Reading a minibinder interface with an EthD domain-containing protein

The starting design is a 74-residue minibinder whose three helices lie against a mostly helical patch of its target, an EthD domain-containing protein from Coriobacteriia. Every structure and every effect on binding described here is a computer prediction, not a measurement.

Target sequence: MISRISLLKCKEGVSEEAFREGMMGDVRDVIARMPQLRKCEIDFVTDRQQRSHLGRGAIDIDGFIEMFFDSYGDMQQAMDEAGDALLAALEPLVEEPVSTLVAVKKVDTPVPAYLDGKAIKRVSFCDRAEGVDAATFHDEWWYTHSLLVKLMSGYCGYNQNLVIDRMVQGASVHYADLPVEGMVEFWFEDMDAFDECYSTVGFKLRASVHAAEFIGTVTTYFVEAVPVELQN

Starting design: LLEEFVESTKQLRKSRIVALSFPPADRAEYDSLIQQIRQVIFAPDAESEAGVQRVIDLKKQIATLANDFKKRNA

In silico complex, binder last:
């Protein structure tokens, strides 16, 4: 499954309330009618505290749009038809250019149905450590690192997005122009579960030690995920 | 023990940067130590006191390797 993740920074003078209202209004209406789109969330940043031993990266957002397509080609067709309308709807709310990640999504641990819509969501954007190429990051993060995370406790959901393309205002750019190689999503029943997960020897021993081999910086956010009801 | 573990992981990141410049013999030793760490962190008993101490000791060996390389090339 292909995920398209638009990174959003509010314009100066756009309040948190105005941003939410605009995203859930005109922007949502464009998304809801978008062809080929299978699923979409609008995620609003609720907490920016780093809560990581790694240095924070350069990503600075107030929210993001996470779209899902069956293929890269379906995503491109949707953007060819509705991409200009999407950017036009975003223009009064967010800074331009709009940065976008295109990724292959893997569901490592699905959120249990009884926690759907109730669990706390945390996202992290990762770049590559110095001297690490894309192939090495892929091998370590996508295959090896996820096995270690599955040995940990405290979380109730875990997804990985491996970045395969990156765009600035809808045009593909090089890694150096948008240096993000992965985006991880974690879910927790509550903040006590989050604290348990990240304060244990399990996290510090397993995930953190392996990450030292290939992850450079990590930019983390807690978010409120709001599903978009599709009318396509 | 946990504080020591966190500090040794920070040192591990610094040593990795030095290791980017390793000639083949030093690189082979570095890779061997990394593989030993991997064996420990994937083991069922990784979180035991012995497992934690083993990883700390291996990180210290990596730090020594990196420091010795730096001294030879200062």
């Amino acid at each position: 499954m292909i995920s398209r993740i638009s990174l959003l920074k509010c314009k100066e003078g756009v309040s948190e309330e105005a941003f939410r209202e605009g995203m859930m209004g005109d922007v949502r209406d464009v998304i809801a009618r978008m062809p080929q789109l299978r699923k979409c969330e609008i995620d609003f940043v609720t907490d920016r505290q780093q809560r990581s031993h790694l240095g924070r990266g350069a990503i600075d957002i107030d929210g993001f749009i996470e779209m899902f397509f069956d293929s890269y080609g379906d995503m491109q067709q949707a953007m060819d038809e509705a991409g200009d309308a999407l950017l036009a709807a975003l223009e009064p709310l967010v800074e331009e250019p709009v940065s976008t990640l295109v990724a292959v999504k893997k569901v490592d641990t699905p959120v249990p149905a009884y926690l759907d819509g109730k669990a706390i969501k945390r996202v992290s954007f990762c770049d590559r450590a110095e001297g690490v190429d894309a192939a090495t990051f892929h091998d370590e993060w996508w295959y090896t690192h996820s096995l270690l995370v599955k040995l940990m406790s405290g979380y109730c959901g875990y997804n990985q997005n491996l970045v395969i393309d990156r765009m600035v205002q809808g045009a593909s750019v090089h890694y150096a122009d948008l240096p993000v190689e992965g985006m991880v999503e974690f879910w927790f029943e509550d903040m006590d579960a989050f604290d348990e997960c990240y304060s244990t020897v399990g996290f510090k021993l397993r995930a953190s030690v392996h990450a030292a081999e290939f992850i450079g910086t990590v930019t983390t956010y807690f978010v409120e995920a709001v599903p978009v009801e599709l009318q396509n | 023990l946990l504080e020591e573990f966190v500090e040794s992981t920070k040192q591990l990141r610094k040593s990795r940067i030095v290791a980017l410049s390793f000639p083949p013999a030093d690189r082979a030793e570095y890779d061997s130590l990394i593989q030993q760490i991997r064996q420990v962190i994937f083991a069922p008993d990784a979180e035991s006191e012995a497992g934690v101490q083993r990883v700390i000791d291996l990180k210290k060996q990596i730090a020594t390797l990196a420091n010795d390389f730096k001294k030879r090339n200062a």

The binder's first helix runs from target Lys204 to the target loop around Glu130. Its second helix meets target Glu140, Thr144, Leu147 and Leu148, and its third touches target Leu205. Each step mutates the baseline, the best design so far, and is compared with it.

Q: Binder Ile41, in the second helix, rests against target Leu148 and Leu205, and its backbone hydrogen-bonds to target Arg206. What follows from mutating isoleucine 41 to glutamate?

A: The modelled interaction gets far weaker, and the baseline stays. No reliable bound arrangement emerges, probably because burying a charge among leucines is costly.

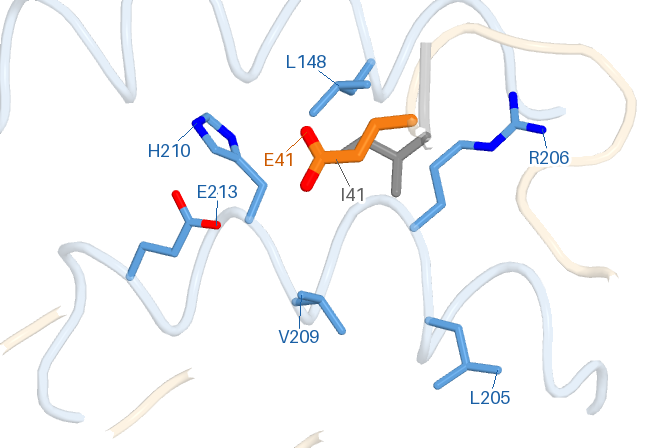
Isoleucine 41 to glutamate, with the old side chain gray, the new one orange and target residues, including Leu148, Leu205 and Arg206, blue. These views use one predicted model apiece and draw its polar contacts as dashes; a bond that most other predictions lack is treated as absent in the text.

Q: Binder Phe5, in the first helix, touches target Lys204, Leu205 and Val209. What if phenylalanine 5 to tyrosine is combined with isoleucine 41 to leucine?

A: The pair is computed to be favorable and becomes the baseline. Tyr5 keeps those contacts and adds a hydrogen bond to the backbone of target Leu205. Leu41 retains the backbone bond and touches target Leu148, Val209 and His210. Elsewhere, binder Val52 gains target Leu205 and binder Val6 loses target Lys204. This step alone cannot credit either mutation.

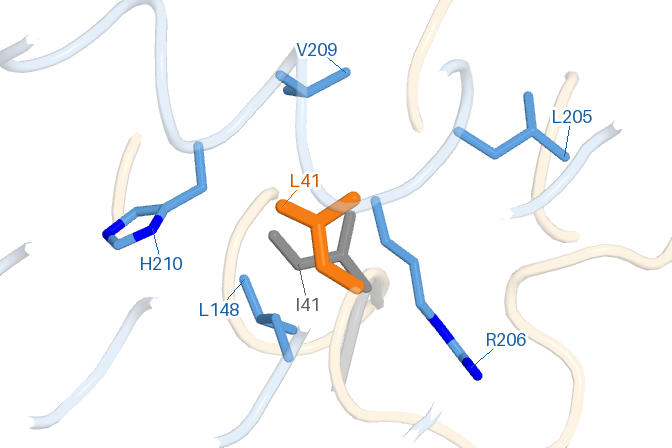
Isoleucine 41 to leucine, with target Leu148, Leu205, Arg206, Val209 and His210.

Q: Binder Thr9, in the first helix, only grazes target Ser208, Val209 and Ala212. How does threonine 9 to histidine fare?

A: It is computed to be unfavorable and is dropped. His9 hydrogen-bonds to target Ser208 and leans on it and Val209, while binder Leu2 gains target Leu205. These added contacts do not explain the loss.

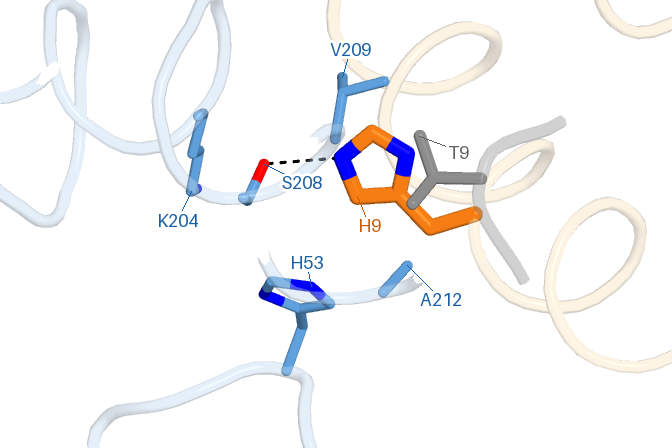
Threonine 9 to histidine, near target Ser208, Val209 and Ala212.

Q: Further along that helix, binder Ile17 rests on target Glu130. What does isoleucine 17 to valine do?

A: Predicted binding is about the same, and Ile17 stays. The shorter valine hardly reaches Glu130, suggesting that this contact contributes little.

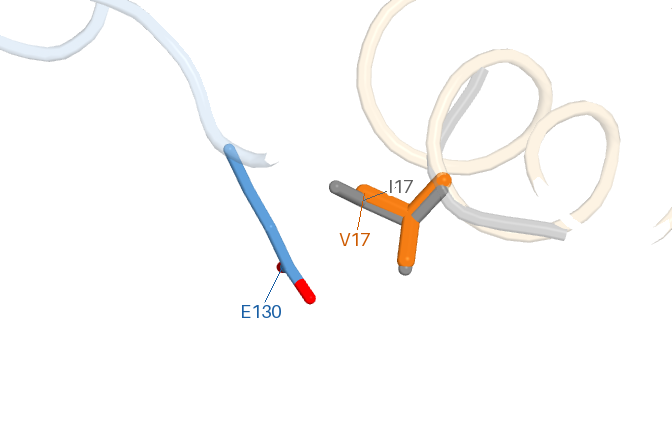
Isoleucine 17 to valine, beside target Glu130.

Q: Binder Leu41 sits against target Leu148, Val209 and His210. What about leucine 41 to isoleucine, with Tyr5 in place?

A: The modelled interaction is essentially unchanged, so Leu41 remains. Isoleucine loses target Leu148 but keeps the other two contacts and the backbone bond to Arg206. Either hydrophobic residue appears to serve, which points to Tyr5 as the source of the earlier gain.

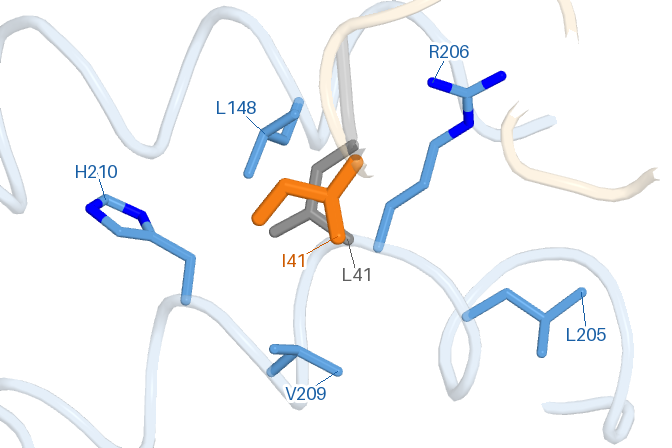
Leucine 41 to isoleucine, among target Leu148, Arg206, Val209 and His210.

Q: Binder Arg16, in the first helix, hydrogen-bonds to the backbone of target Glu130 and lies against target Glu213. What comes of arginine 16 to tryptophan?

A: The mutation is computed to be strongly unfavorable and is discarded. The binder can no longer be placed with confidence. A bulky, neutral ring is probably a poor substitute for a flexible, positive side chain between two glutamates.

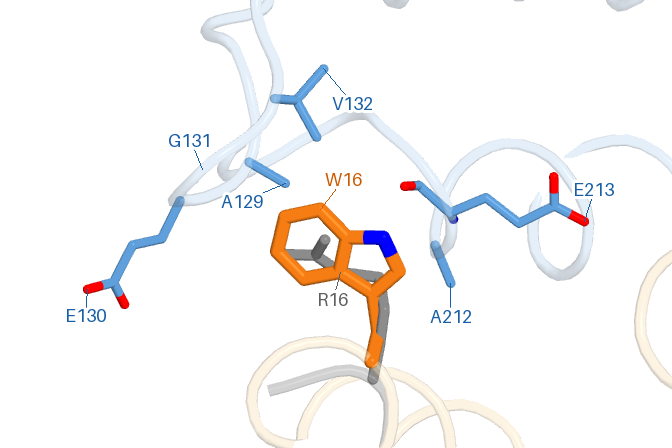
Arginine 16 to tryptophan, near target Glu130, Val132 and Glu213.

Q: Binder Arg13, in the first helix, touches target Leu54 and Ala212 and hydrogen-bonds to the backbone of Ile215. Binder Phe42, in the second, covers target Thr144, Leu147, Leu148 and Leu151. What happens with arginine 13 to tyrosine plus phenylalanine 42 to aspartate?

A: Predicted binding gets much weaker, and neither mutation is kept. There is no dependable complex to inspect. Aspartate facing leucines is a plausible cause, but the two effects are not separated.

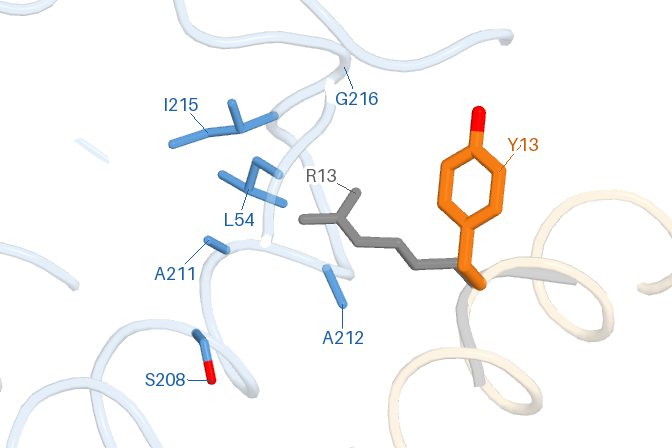
Arginine 13 to tyrosine, overlaid on the earlier design's pose, with target Leu54, Ala212 and Ile215.

Q: Binder Lys59, in the third helix, just brushes target Val209. What is the effect of lysine 59 to methionine?

A: The modelled interaction gets stronger, making this the baseline. Met59 settles against target Val209, as do binder Thr9 and Val55. An uncharged side chain likely suits this nonpolar spot better.

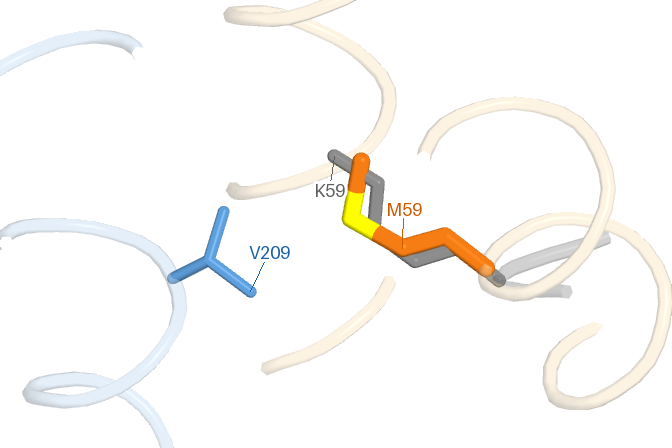
Lysine 59 to methionine, beside target Val209.

Q: Binder Phe42 still covers target Thr144 and the neighboring leucines. How does phenylalanine 42 to glutamine fare?

A: It is computed to be highly unfavorable, so Phe42 stays. No convincing binding position is found, suggesting that a polar amide cannot replace the ring on this hydrophobic surface.

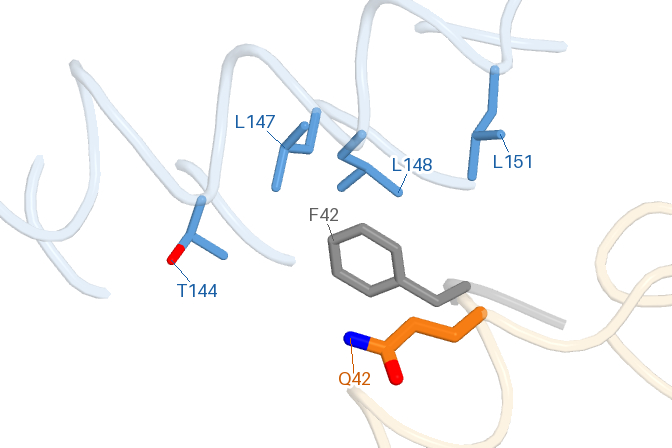
Phenylalanine 42 to glutamine, overlaid on the earlier design's pose, with target Thr144, Leu147, Leu148 and Leu151.

Q: Binder Arg13 reaches target Leu54, Ala212 and the Ile215 backbone. What does arginine 13 to isoleucine do?

A: The modelled interaction weakens, and arginine is retained. Of those partners Ile13 keeps only Ala212, although binder Leu2 gains target Val201. Arginine's reach and hydrogen bond probably matter here.

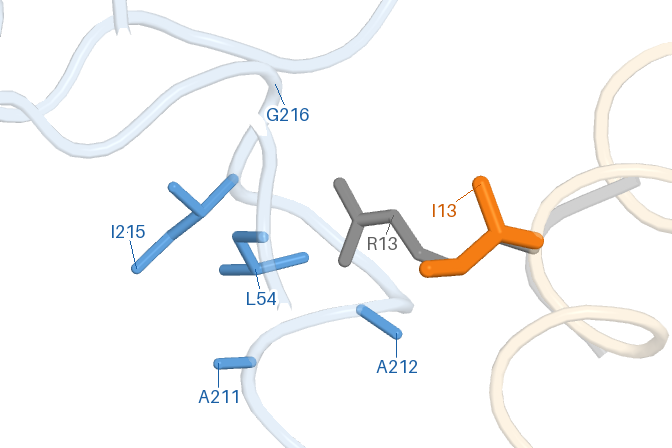
Arginine 13 to isoleucine, near target Leu54, Ala212 and Ile215.

Q: In the baseline, binder Val6 of the first helix touches target His53. What follows from valine 6 to alanine?

A: This step is computed to be unfavorable and is not carried forward. Ala6 makes no lasting target contact, and binder Leu2 loses target Lys204. Valine's extra bulk may help seat this end of the helix.

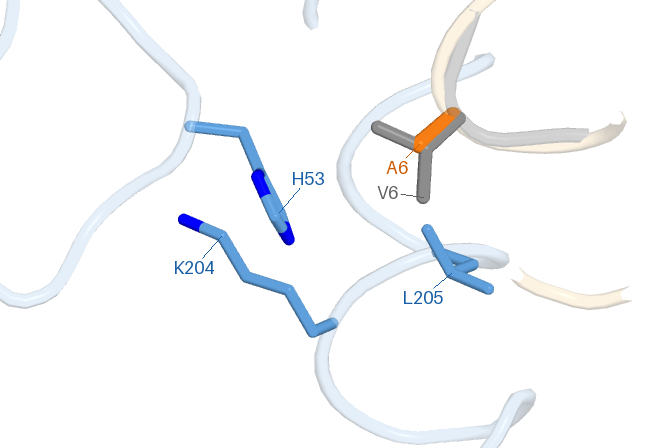
Valine 6 to alanine, with target His53, Lys204 and Leu205.

Q: Binder Arg16 bridges the target's Glu130 backbone and Glu213. What about arginine 16 to histidine?

A: Predicted binding gets weaker, leaving the baseline as it is. His16 touches target Ala212 and Glu213 but lacks the backbone bond. Binder Leu2, Arg13 and Ile17 also lose target Lys204, Leu54 and Glu130, respectively. Histidine may be too short to hold the loop.

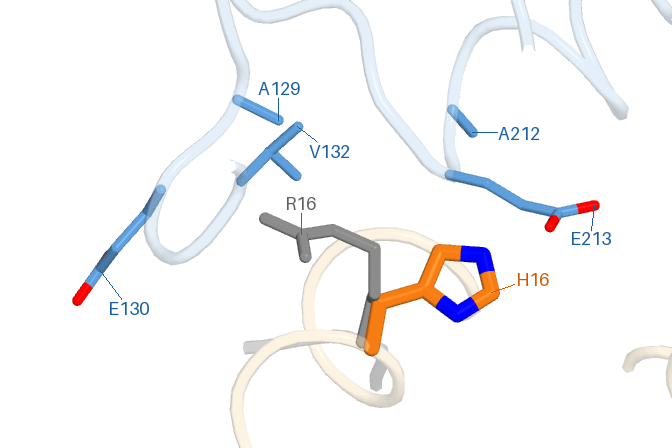
Arginine 16 to histidine, near target Glu130, Ala212 and Glu213.

Q: Binder Tyr5 touches target Leu205 and Val209 and bonds to the Leu205 backbone, while binder Arg16 holds target Glu130 and Glu213. What if tyrosine 5 to histidine accompanies arginine 16 to glutamine?

A: Together they are computed to be very unfavorable, and both are dropped. His5 keeps the packing and bonds to the backbone of target Lys204 instead. Gln16 only skims target Glu130, Val132 and Glu213. Losing arginine fits the other results at position 16, but His5 may share the blame.

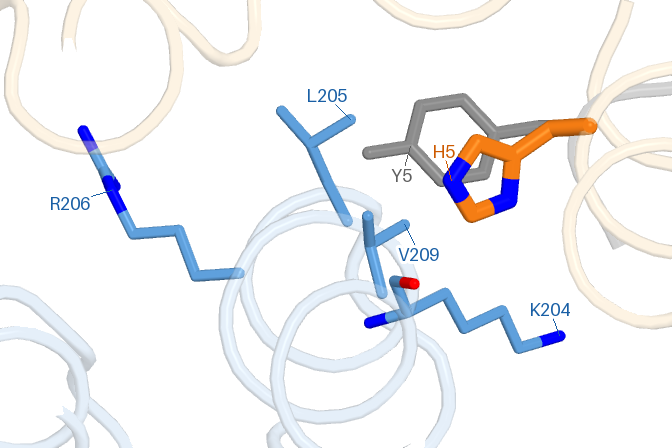
Tyrosine 5 to histidine, with target Lys204, Leu205 and Val209.

Q: Binder Leu41 now lies against target Leu148, Arg206 and Val209. What comes of leucine 41 to serine?

A: The modelled interaction gets weaker, so leucine stays. Ser41 keeps only the backbone bond to target Arg206, which suggests that hydrophobic packing matters in its own right.

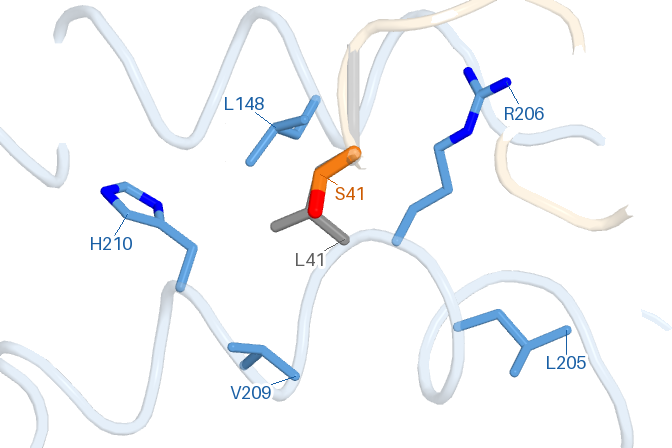
Leucine 41 to serine, among target Leu148, Arg206 and Val209.

Q: Binder Tyr5 offers a ring to target Leu205 and Val209 and a hydrogen bond to the Leu205 backbone. How does tyrosine 5 to leucine fare?

A: It is computed to be favorable and enters the baseline. Leu5 nestles against target Lys204 and Leu205 without that bond. Binder Leu2 gains target Val201, and binder Leu41 and Val55 gain target Leu205 as binder Val52 loses it. A better fit around Leu205 may outweigh whatever the hydroxyl supplied.

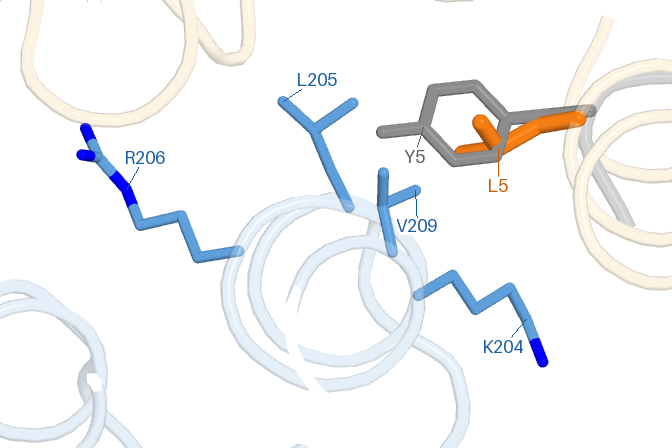
Tyrosine 5 to leucine, with target Lys204, Leu205 and Val209.

Q: Binder Val55, in the third helix, contacts target Leu205 and Val209. What does valine 55 to phenylalanine do?

A: The modelled interaction gets far weaker, and valine remains. Phe55 touches the same residues, but binder Ile17 and Leu20 lose their hold on the target's Glu130 loop, while binder Arg16 adds a bond to the backbone of target Glu213. The larger ring may lever the binder out of position.

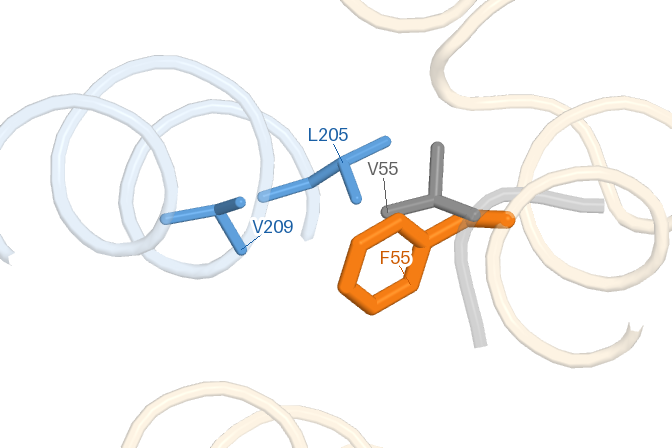
Valine 55 to phenylalanine, beside target Leu205 and Val209.

The best design overall differs from the start by phenylalanine 5 to leucine, isoleucine 41 to leucine and lysine 59 to methionine. Its modelled interaction is far stronger than the starting one, and its interface is predicted with confidence.

Final design: LLEELVESTKQLRKSRIVALSFPPADRAEYDSLIQQIRQVLFAPDAESEAGVQRVIDLMKQIATLANDFKKRNA

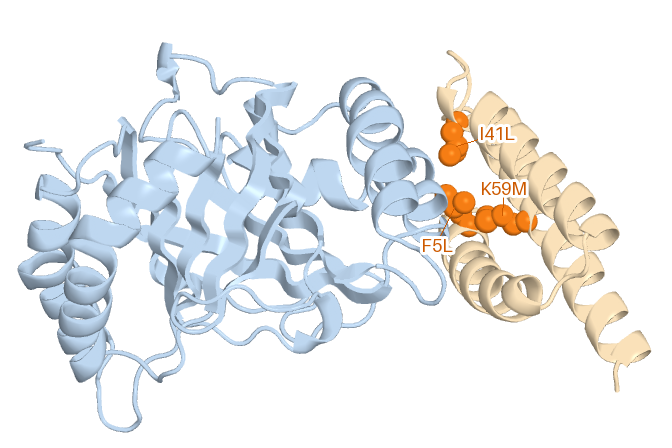
The whole final complex, with the target pale blue, the binder pale orange and side chains that differ from the start as orange spheres.

The predictions favor a binder that covers two hydrophobic patches, target Leu147, Leu148 and Leu151 and target Leu205 and Val209. On the binder, that means phenylalanine at 42, leucine or isoleucine at 41, leucine at 5, methionine at 59 and a compact valine at 55, with valine at 6 meeting target His53. They also favor arginines at binder positions 13 and 16, long enough to hydrogen-bond to the target backbone at Ile215 and Glu130. Binder Arg38 and Glu47 form salt bridges with target Glu140 and Arg206, though no step tests them, and binder position 17 accepts isoleucine or valine. The predictions argue against polar or charged side chains at binder positions 41 and 42, replacing Arg13 or Arg16, trimming Val6, and placing a ring at 9 or 55.